The target is a glyoxalase-like domain-containing protein from Mycobacteriaceae: MTFESMGITVDCGAETVDVLAEFWSATLGYVKLLPSLIIDPDGVQPRIAFLAVPEPKTVKNRWHLDLYVDHLDELGAEIDRVTTLGATKVRDYDEVSHGFTNTFAVMLDPAGNEFCVCAPHMPVASPSDG

The starting design is a 72-residue helical minibinder: SAALRQIINFILNNKNPVAIMAGAFGRYGDDPAALQEFMRKRGVDLNDADFAEFYAAARELHRRVEERKRRQ

Modelled complex:
């Protein structure tokens, strides 16, 4: 292993740091160590920091998180839960890709950063197999 | 910020930083000044406002670690 650890930094407006930290800590079940730093209490997933910057977001992010539920039947409830916390749903997808199901929603966090809430991918029999 | 850098350094310098913070609360939670001193000796020297946030976080980490132990 070349690197000791990974962390994620989210650049945002100074007035949105608190809102994003609260949203993401509640969404992920993380603990807020500082107003601008949240961590996984299980020590498994990367820490996230929120850094105030003057530049506004003007284009779609080129990176986003995929958040997986354990089972397809939990997907709707988790989308509803994060929407209650302050996310906005952009679109639902329910498709087949490369022989697997692909069921997810594209969401925006309170600052307009894209992320996906996803169900596990299940294999789908080809039409010739019936 | 200096608080962010100190906390990140603490995380990087310890194999089990969550366990240390949770354990420190378990030992010193009734004495916030002792908890603050424990963390200061480990490079985390926070002002009063940042320490209040950290204290609340350490309490929650302790709660979750203890709950995890009971589930096993």
């Amino acid at each position: 292993m070349t690197f000791e650890s990974m962390g994620i930094t989210v650049d945002c407006g100074a007035e949105t740091v608190d809102v994003l930290a609260e949203f993401w800590s509640a969404t992920l079940g993380y603990v807020k160590l500082l107003p601008s730093l949240i961590i996984d209490p299980d020590g498994v997933q990367p820490r996230i920091a929120f850094l105030a910057v003057p530049e506004p977001k003007t284009v779609k992010n080129r990176w986003h998180l995929d958040l997986y539920v354990d089972h397809l039947d939990e997907l709707g409830a988790e989308i509803d839960r994060v929407t209650t916390l302050g996310a906005t749903k952009v679109r639902d997808y329910d498709e087949v890709s490369h022989g697997f199901t692909n069921t997810f929603a594209v969401m925006l966090d309170p600052a307009g950063n894209e992320f996906c809430v996803c169900a596990p991918h299940m294999p789908v029999a080809s039409p010739s197999d019936g | 910020s200096a608080a962010l850098r100190q906390i990140i350094n603490f995380i990087l310098n310890n194999k089990n930083p969550v366990a240390i913070m949770a354990g420190a609360f378990g030992r010193y939670g009734d004495d916030p000044a002792a908890l603050q001193e424990f963390m200061r000796k480990r490079g985390v020297d926070l002002n009063d406002a940042d320490f209040a946030e950290f204290y609340a976080a350490a309490r929650e980490l302790h709660r979750r670690v203890e709950e995890r132990k009971r589930r096993q």

The site is a mostly hydrophobic patch of target strands, carrying Val31, Leu33, Leu34, Leu37 and Ile39, with loops at its edges. From the binder's helix 1, Ala3 meets target Leu34, while Leu4 and Ile7 each cover Leu34 and Leu37. Helix 2 sets Val18 against target Pro41 and Met21 against Leu33. Helix 4 brings Phe54 and Ala57 to target Leu33, and Leu61 to Val31, Ile39 and Pro41. Further along that helix, Arg64 hydrogen-bonds to the backbone of target Gly29, and Arg68 forms a salt bridge with target Asp42.

Nothing here is measured in a lab: the structures are predicted, and every effect is computed from them. Each mutant is built on and compared with the reference, meaning the best design so far.

The first mutant carries I7F, and its predicted binding is much weaker than that of the starting design. Binder Ile7 lies against target Leu34 and Leu37, but with phenylalanine there, the binder cannot be placed reliably on the target. Both side chains are hydrophobic, so the likely problem is shape: a broad, rigid ring may not fit between helix 1 and the leucines.

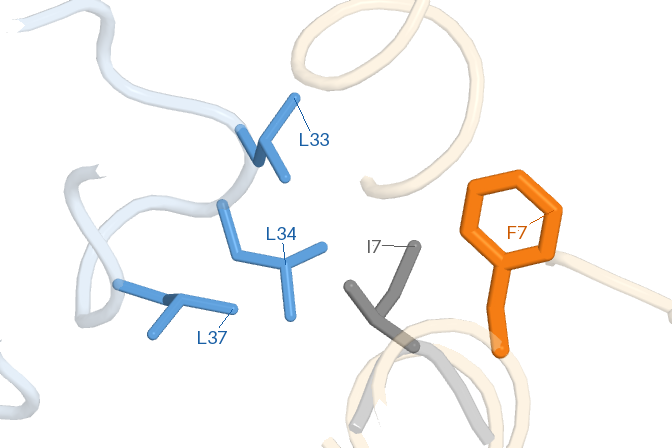
I7F is overlaid on the reference pose near target Leu33, Leu34 and Leu37, with the old side chain gray, the new one orange and target residues blue. These views use one predicted model apiece and draw its polar contacts as dashes; the description keeps to bonds found in a majority of the models.

Pairing V18R with E60W sends computed binding sharply down. In the reference, binder Val18 rests on target Pro41, and Glu60 of helix 4 only grazes target Val31. The mutant has no dependable bound structure to inspect. Arginine puts a long, charged chain at a compact nonpolar contact and tryptophan adds considerable bulk, so either could be responsible.

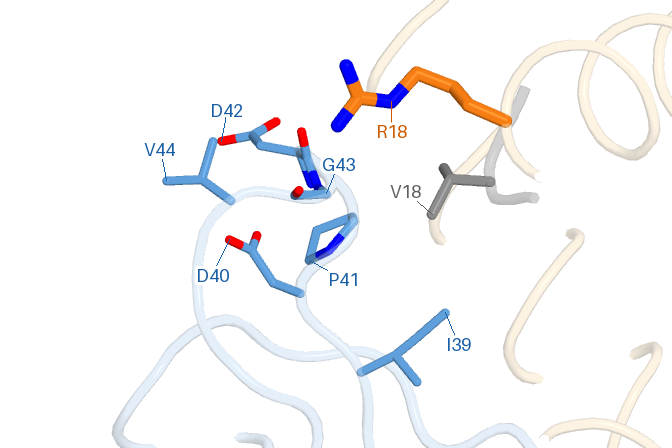
V18R is overlaid on the reference pose beside the target stretch from Ile39 to Val44.

With F25Y and E60F together, predicted binding is far weaker, and no convincing complex emerges. Binder Phe25, in helix 2, has no lasting contact with the target, so an added hydroxyl might disturb the binder's own packing. Alternatively, an aromatic ring at position 60 may sit poorly beside target Val31. The pair does not separate these explanations.

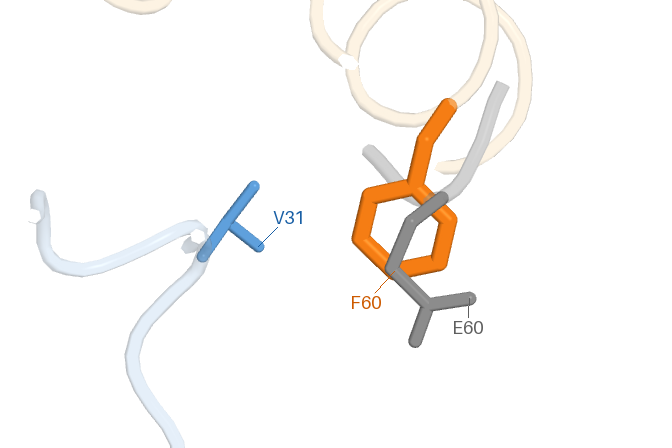
E60F is shown with target Val31.

The single substitution L61F lowers computed binding steeply. Binder Leu61 nestles among target Val31, Ile39 and Pro41, linking the strands to the neighboring loop. With phenylalanine, the binder's placement becomes uncertain. The inference is that this hollow accommodates a branched aliphatic chain much better than a larger, flat ring.

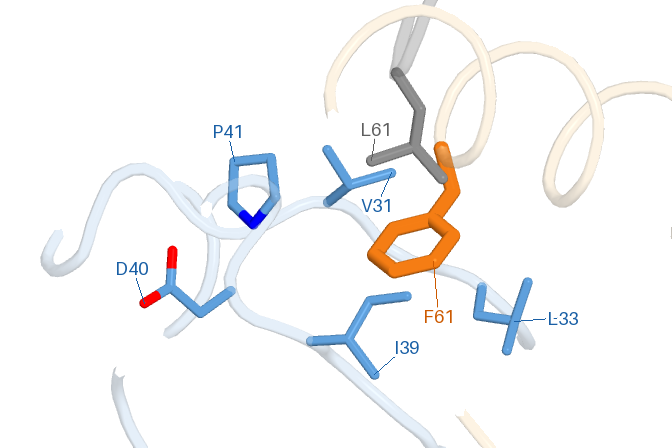
L61F is shown among target Val31, Leu33, Ile39, Asp40 and Pro41.

Next comes V18L alone, and predicted binding is much weaker. Valine's contact with target Pro41 gives way to a complex too uncertain to interpret. Leucine is just one carbon larger, but it branches farther from the backbone and reaches farther out. That suggests little spare room between helix 2 and the target loop, which would also fit the result with arginine here.

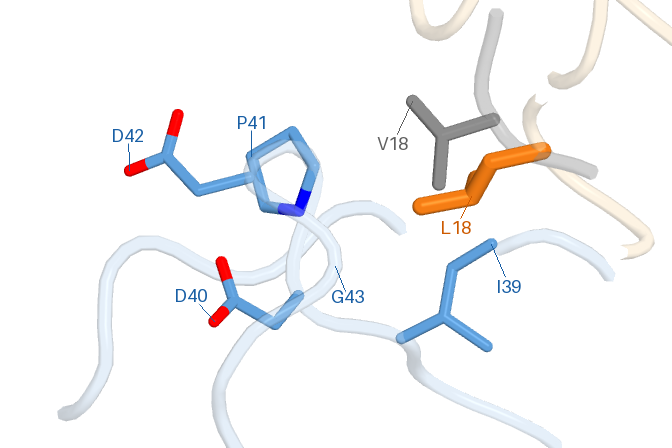
V18L appears next to target Ile39, Asp40, Pro41, Asp42 and Gly43.

With A58L, in helix 4, computed binding goes up, and this mutant becomes the reference. Neither alanine nor leucine at this position makes sustained contact with the target, and binder Phe54 actually loosens its contact with target Leu33. The contacts therefore do not explain the gain. Leucine may fill space within the binder and steady its helices.

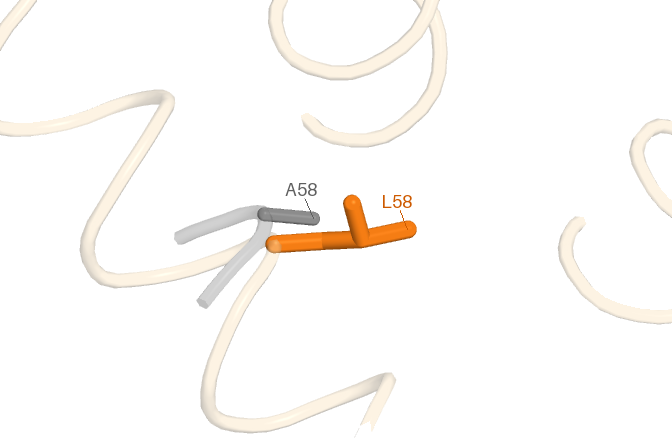
A58L is shown with no target residue near enough to draw.

Adding E53G and F54Y leaves predicted binding about the same, so neither is kept. In the reference, binder Glu53 brushes target Pro35 and binder Phe54 brushes Leu33. Glycine gives up the first contact, while tyrosine preserves the second. This part of helix 4 seems only lightly engaged in the current design, which may be why it tolerates the pair.

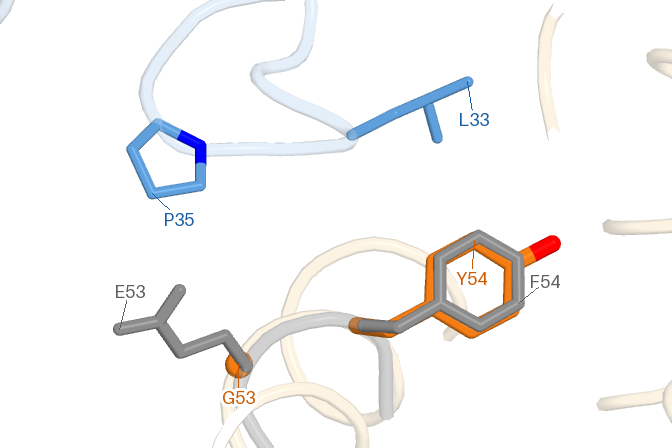
F54Y and E53G are shown with target Leu33 and Pro35.

The combination of I7T and R68K makes predicted binding far weaker, leaving no trustworthy bound arrangement. Threonine introduces a hydroxyl where binder Ile7 meets target Leu34 and Leu37. Binder Arg68, in this reference, both pairs with target Asp42 and hydrogen-bonds to the backbone of Pro41. Lysine keeps the charge but lacks arginine's broad array of hydrogen-bond donors. Either substitution could be costly.

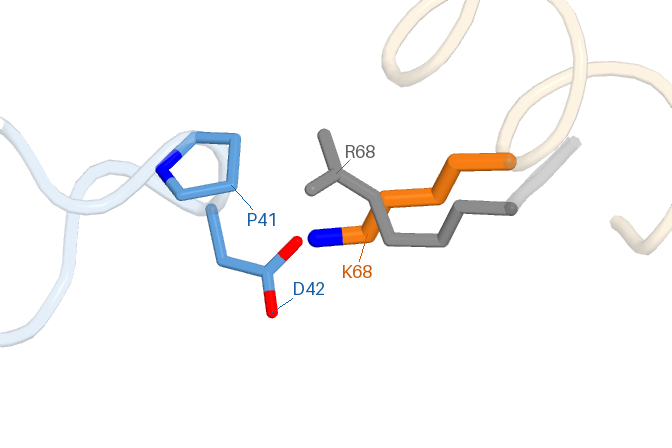
R68K is shown beside target Pro41 and Asp42.

Computed binding is essentially unchanged by I11L, and the reference stays. Binder Ile11, in helix 1, skims target Ile39 and Arg47. Leucine also comes within reach of Leu33 and Leu37, but all of these contacts are faint. Exchanging one hydrophobic isomer for another appears to matter little where the fit is loose.

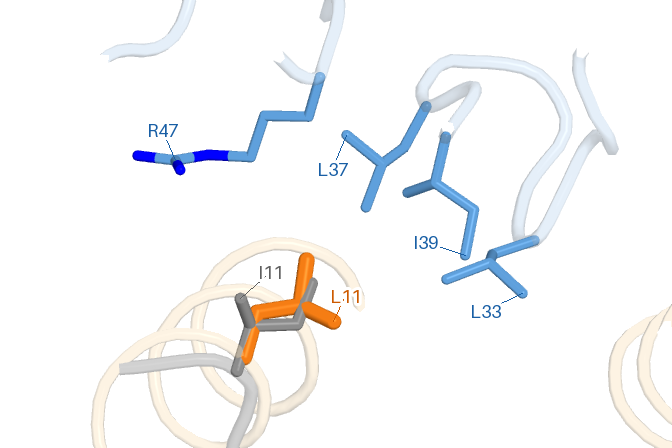
I11L is shown with target Leu33, Leu37, Ile39 and Arg47.

For the mutant carrying M21L and L61R, computed binding drops a long way, and the binder finds no well-defined position. Arginine would bring a charge into the nonpolar hollow formed by target Val31, Ile39 and Pro41, a plausible cause. However, replacing flexible binder Met21 with branched leucine could also spoil the fit against target Leu33.

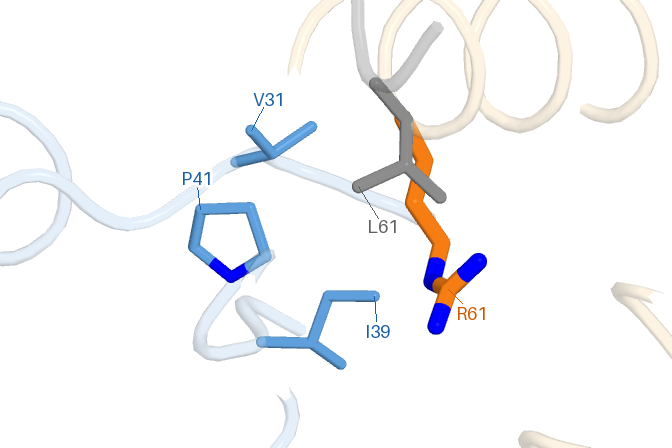
L61R is shown among target Val31, Ile39 and Pro41.

P17A, in helix 2, gives much weaker predicted binding. Binder Pro17 has no consistent target contact, and the mutant's complex is too uncertain to read, so contacts offer no explanation. Proline restricts the backbone, and it may shape this part of the helix so that neighboring Val18 can meet target Pro41.

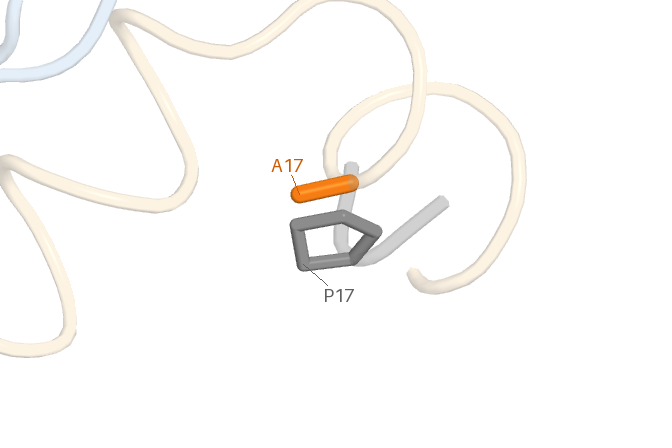
P17A is overlaid on the reference pose, with no target residue close enough to appear.

When I7V and A57G are made together, predicted binding is much stronger, and both join A58L in the reference. Binder Val7 still covers target Leu34 and Leu37, despite having one carbon fewer. Gly57 trades alanine's firm contact with target Leu33 for light ones along Val31, Lys32 and Leu33, while binder Phe54 gains a contact with Leu34. Smaller side chains may let helices 1 and 4 settle more closely onto the strands, although neither substitution can be credited alone.

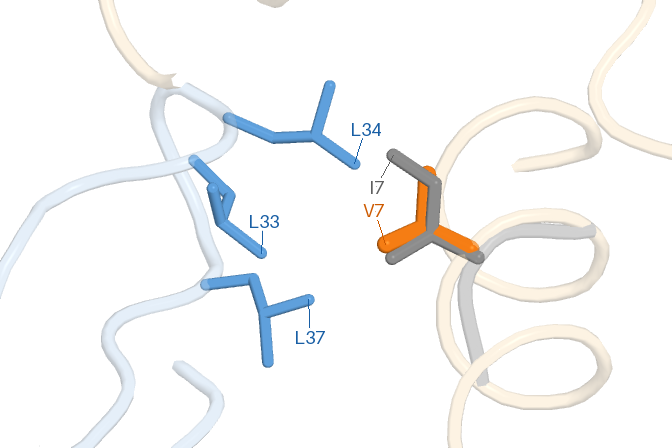
I7V is shown against target Leu33, Leu34 and Leu37.

On this background, E53D with F54K takes computed binding far down. The reference now has binder Glu53 against target Pro35 and binder Phe54 against Leu33 and Leu34. In the mutant, neither position keeps a stable contact. Exchanging an aromatic ring for a charged lysine beside these leucines is the more obvious chemical mismatch, though the shorter aspartate could contribute.

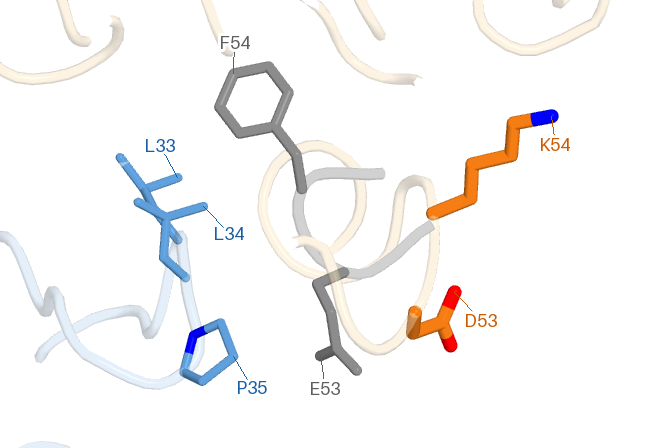
E53D and F54K are shown with target Leu33, Leu34 and Pro35.

Combining I11L with E53D makes predicted binding stronger, and both are carried forward. Binder Asp53 maintains the contact with target Pro35, which points to lysine as the main trouble in the previous mutant. Binder Leu11 remains peripheral, lightly touching target Leu37, Ile39 and now Arg47.

Elsewhere, binder Val7 picks up target Leu33 and binder Arg64 picks up Val31, while Ala3 and Leu4 ease away from target Leu34. This looks like a small reseating of the binder. I11L was neutral in an earlier background, but that does not establish which substitution matters here.

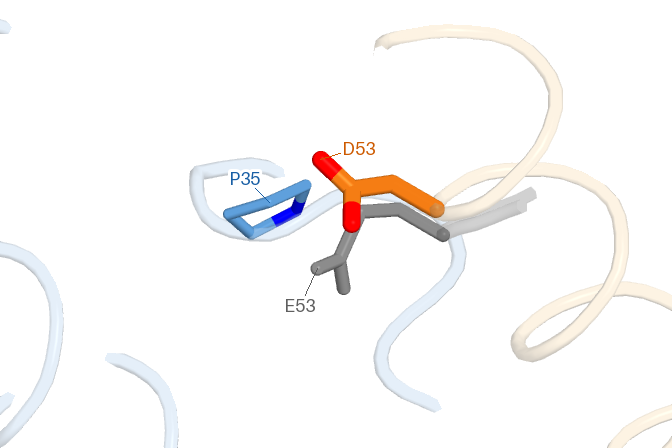
E53D is shown next to target Pro35.

With L4A and K69R, computed binding holds roughly level, and the reference is retained. Binder Leu4 leans on target Leu37 and Ala49, whereas alanine only skims Leu34, Ser36 and Leu37. Binder Ile8 gains a contact with Leu37, possibly making up the difference. Position 69, in helix 4, does not steadily engage the target as either lysine or arginine.

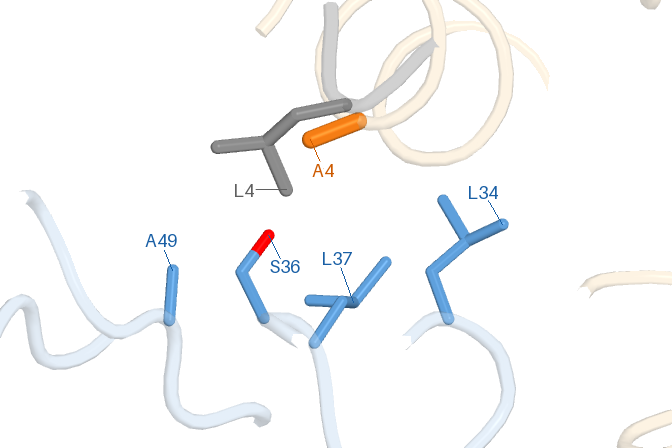
L4A is shown with target Leu34, Ser36, Leu37 and Ala49.

The helix 1 pair A3S and I8A yields weaker predicted binding. Binder Ser3 sits more firmly against target Leu34 than alanine did, but trimming Ile8 removes its contact with target Arg47, whose long side chain offers a packing surface as well as a charge. Binder Val7, Phe54 and Arg64 also lose contacts with target Leu33, Leu34 and Val31, respectively. A hydrogen bond gained between binder Arg68 and the target's Pro41 backbone apparently does not compensate.

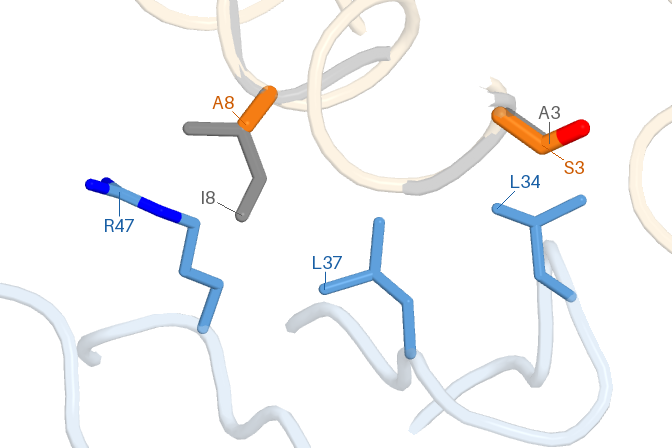
I8A and A3S are shown with target Leu34, Leu37 and Arg47.

With E60V and R68Y, computed binding goes down. Binder Glu60 lies against target Val31 in this reference, and valine does likewise. Tyrosine at position 68, however, loses both the packing and the salt bridge with target Asp42, and binder Arg64 slips off Val31. The missing charge pair is the likeliest cause, although a cost from valine, a relatively poor helix former, cannot be excluded.

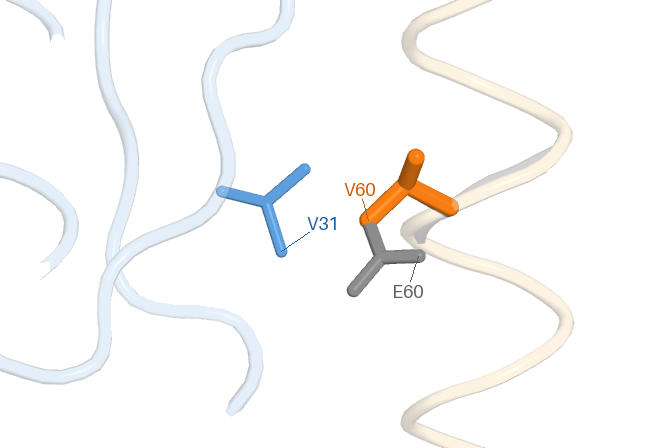
E60V is shown beside target Val31.

The best design overall carries I7V, I11L, E53D, A57G and A58L, with a confidently modelled interface and much stronger predicted binding than the start: SAALRQVINFLLNNKNPVAIMAGAFGRYGDDPAALQEFMRKRGVDLNDADFADFYAGLRELHRRVEERKRRQ

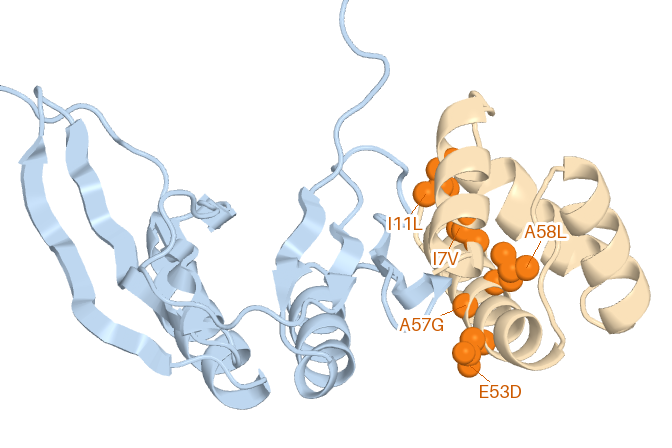
The whole final complex shows the target in pale blue and the binder in pale orange, with side chains that differ from the start as orange spheres.

For this target, the predictions favor a closely fitted hydrophobic face with modestly sized side chains. On the binder, that means valine at position 7 over target Leu33, Leu34 and Leu37, valine at 18 against Pro41, and leucine at 61 among Val31, Ile39 and Pro41. Binder Met21 and an aromatic ring at 54 complete the cover of the target leucines. Around the rim, the favored design keeps Ile8 against target Arg47, Asp53 against Pro35, Arg64 at the Gly29 backbone and Arg68 paired with Asp42. Binder Pro17 and Leu58 are favored despite making no steady contact, while Val7 with Gly57, and Leu11 with Asp53, are supported as pairs.

The predictions argue most directly against extra bulk at binder positions 7, 18 and 61, even when it is hydrophobic. Less directly, because the evidence comes from double mutants, they discourage polar or charged groups at 7, 18, 54 and 61, large aromatics at 60, and any trimming of Ile8 or replacement of Arg68.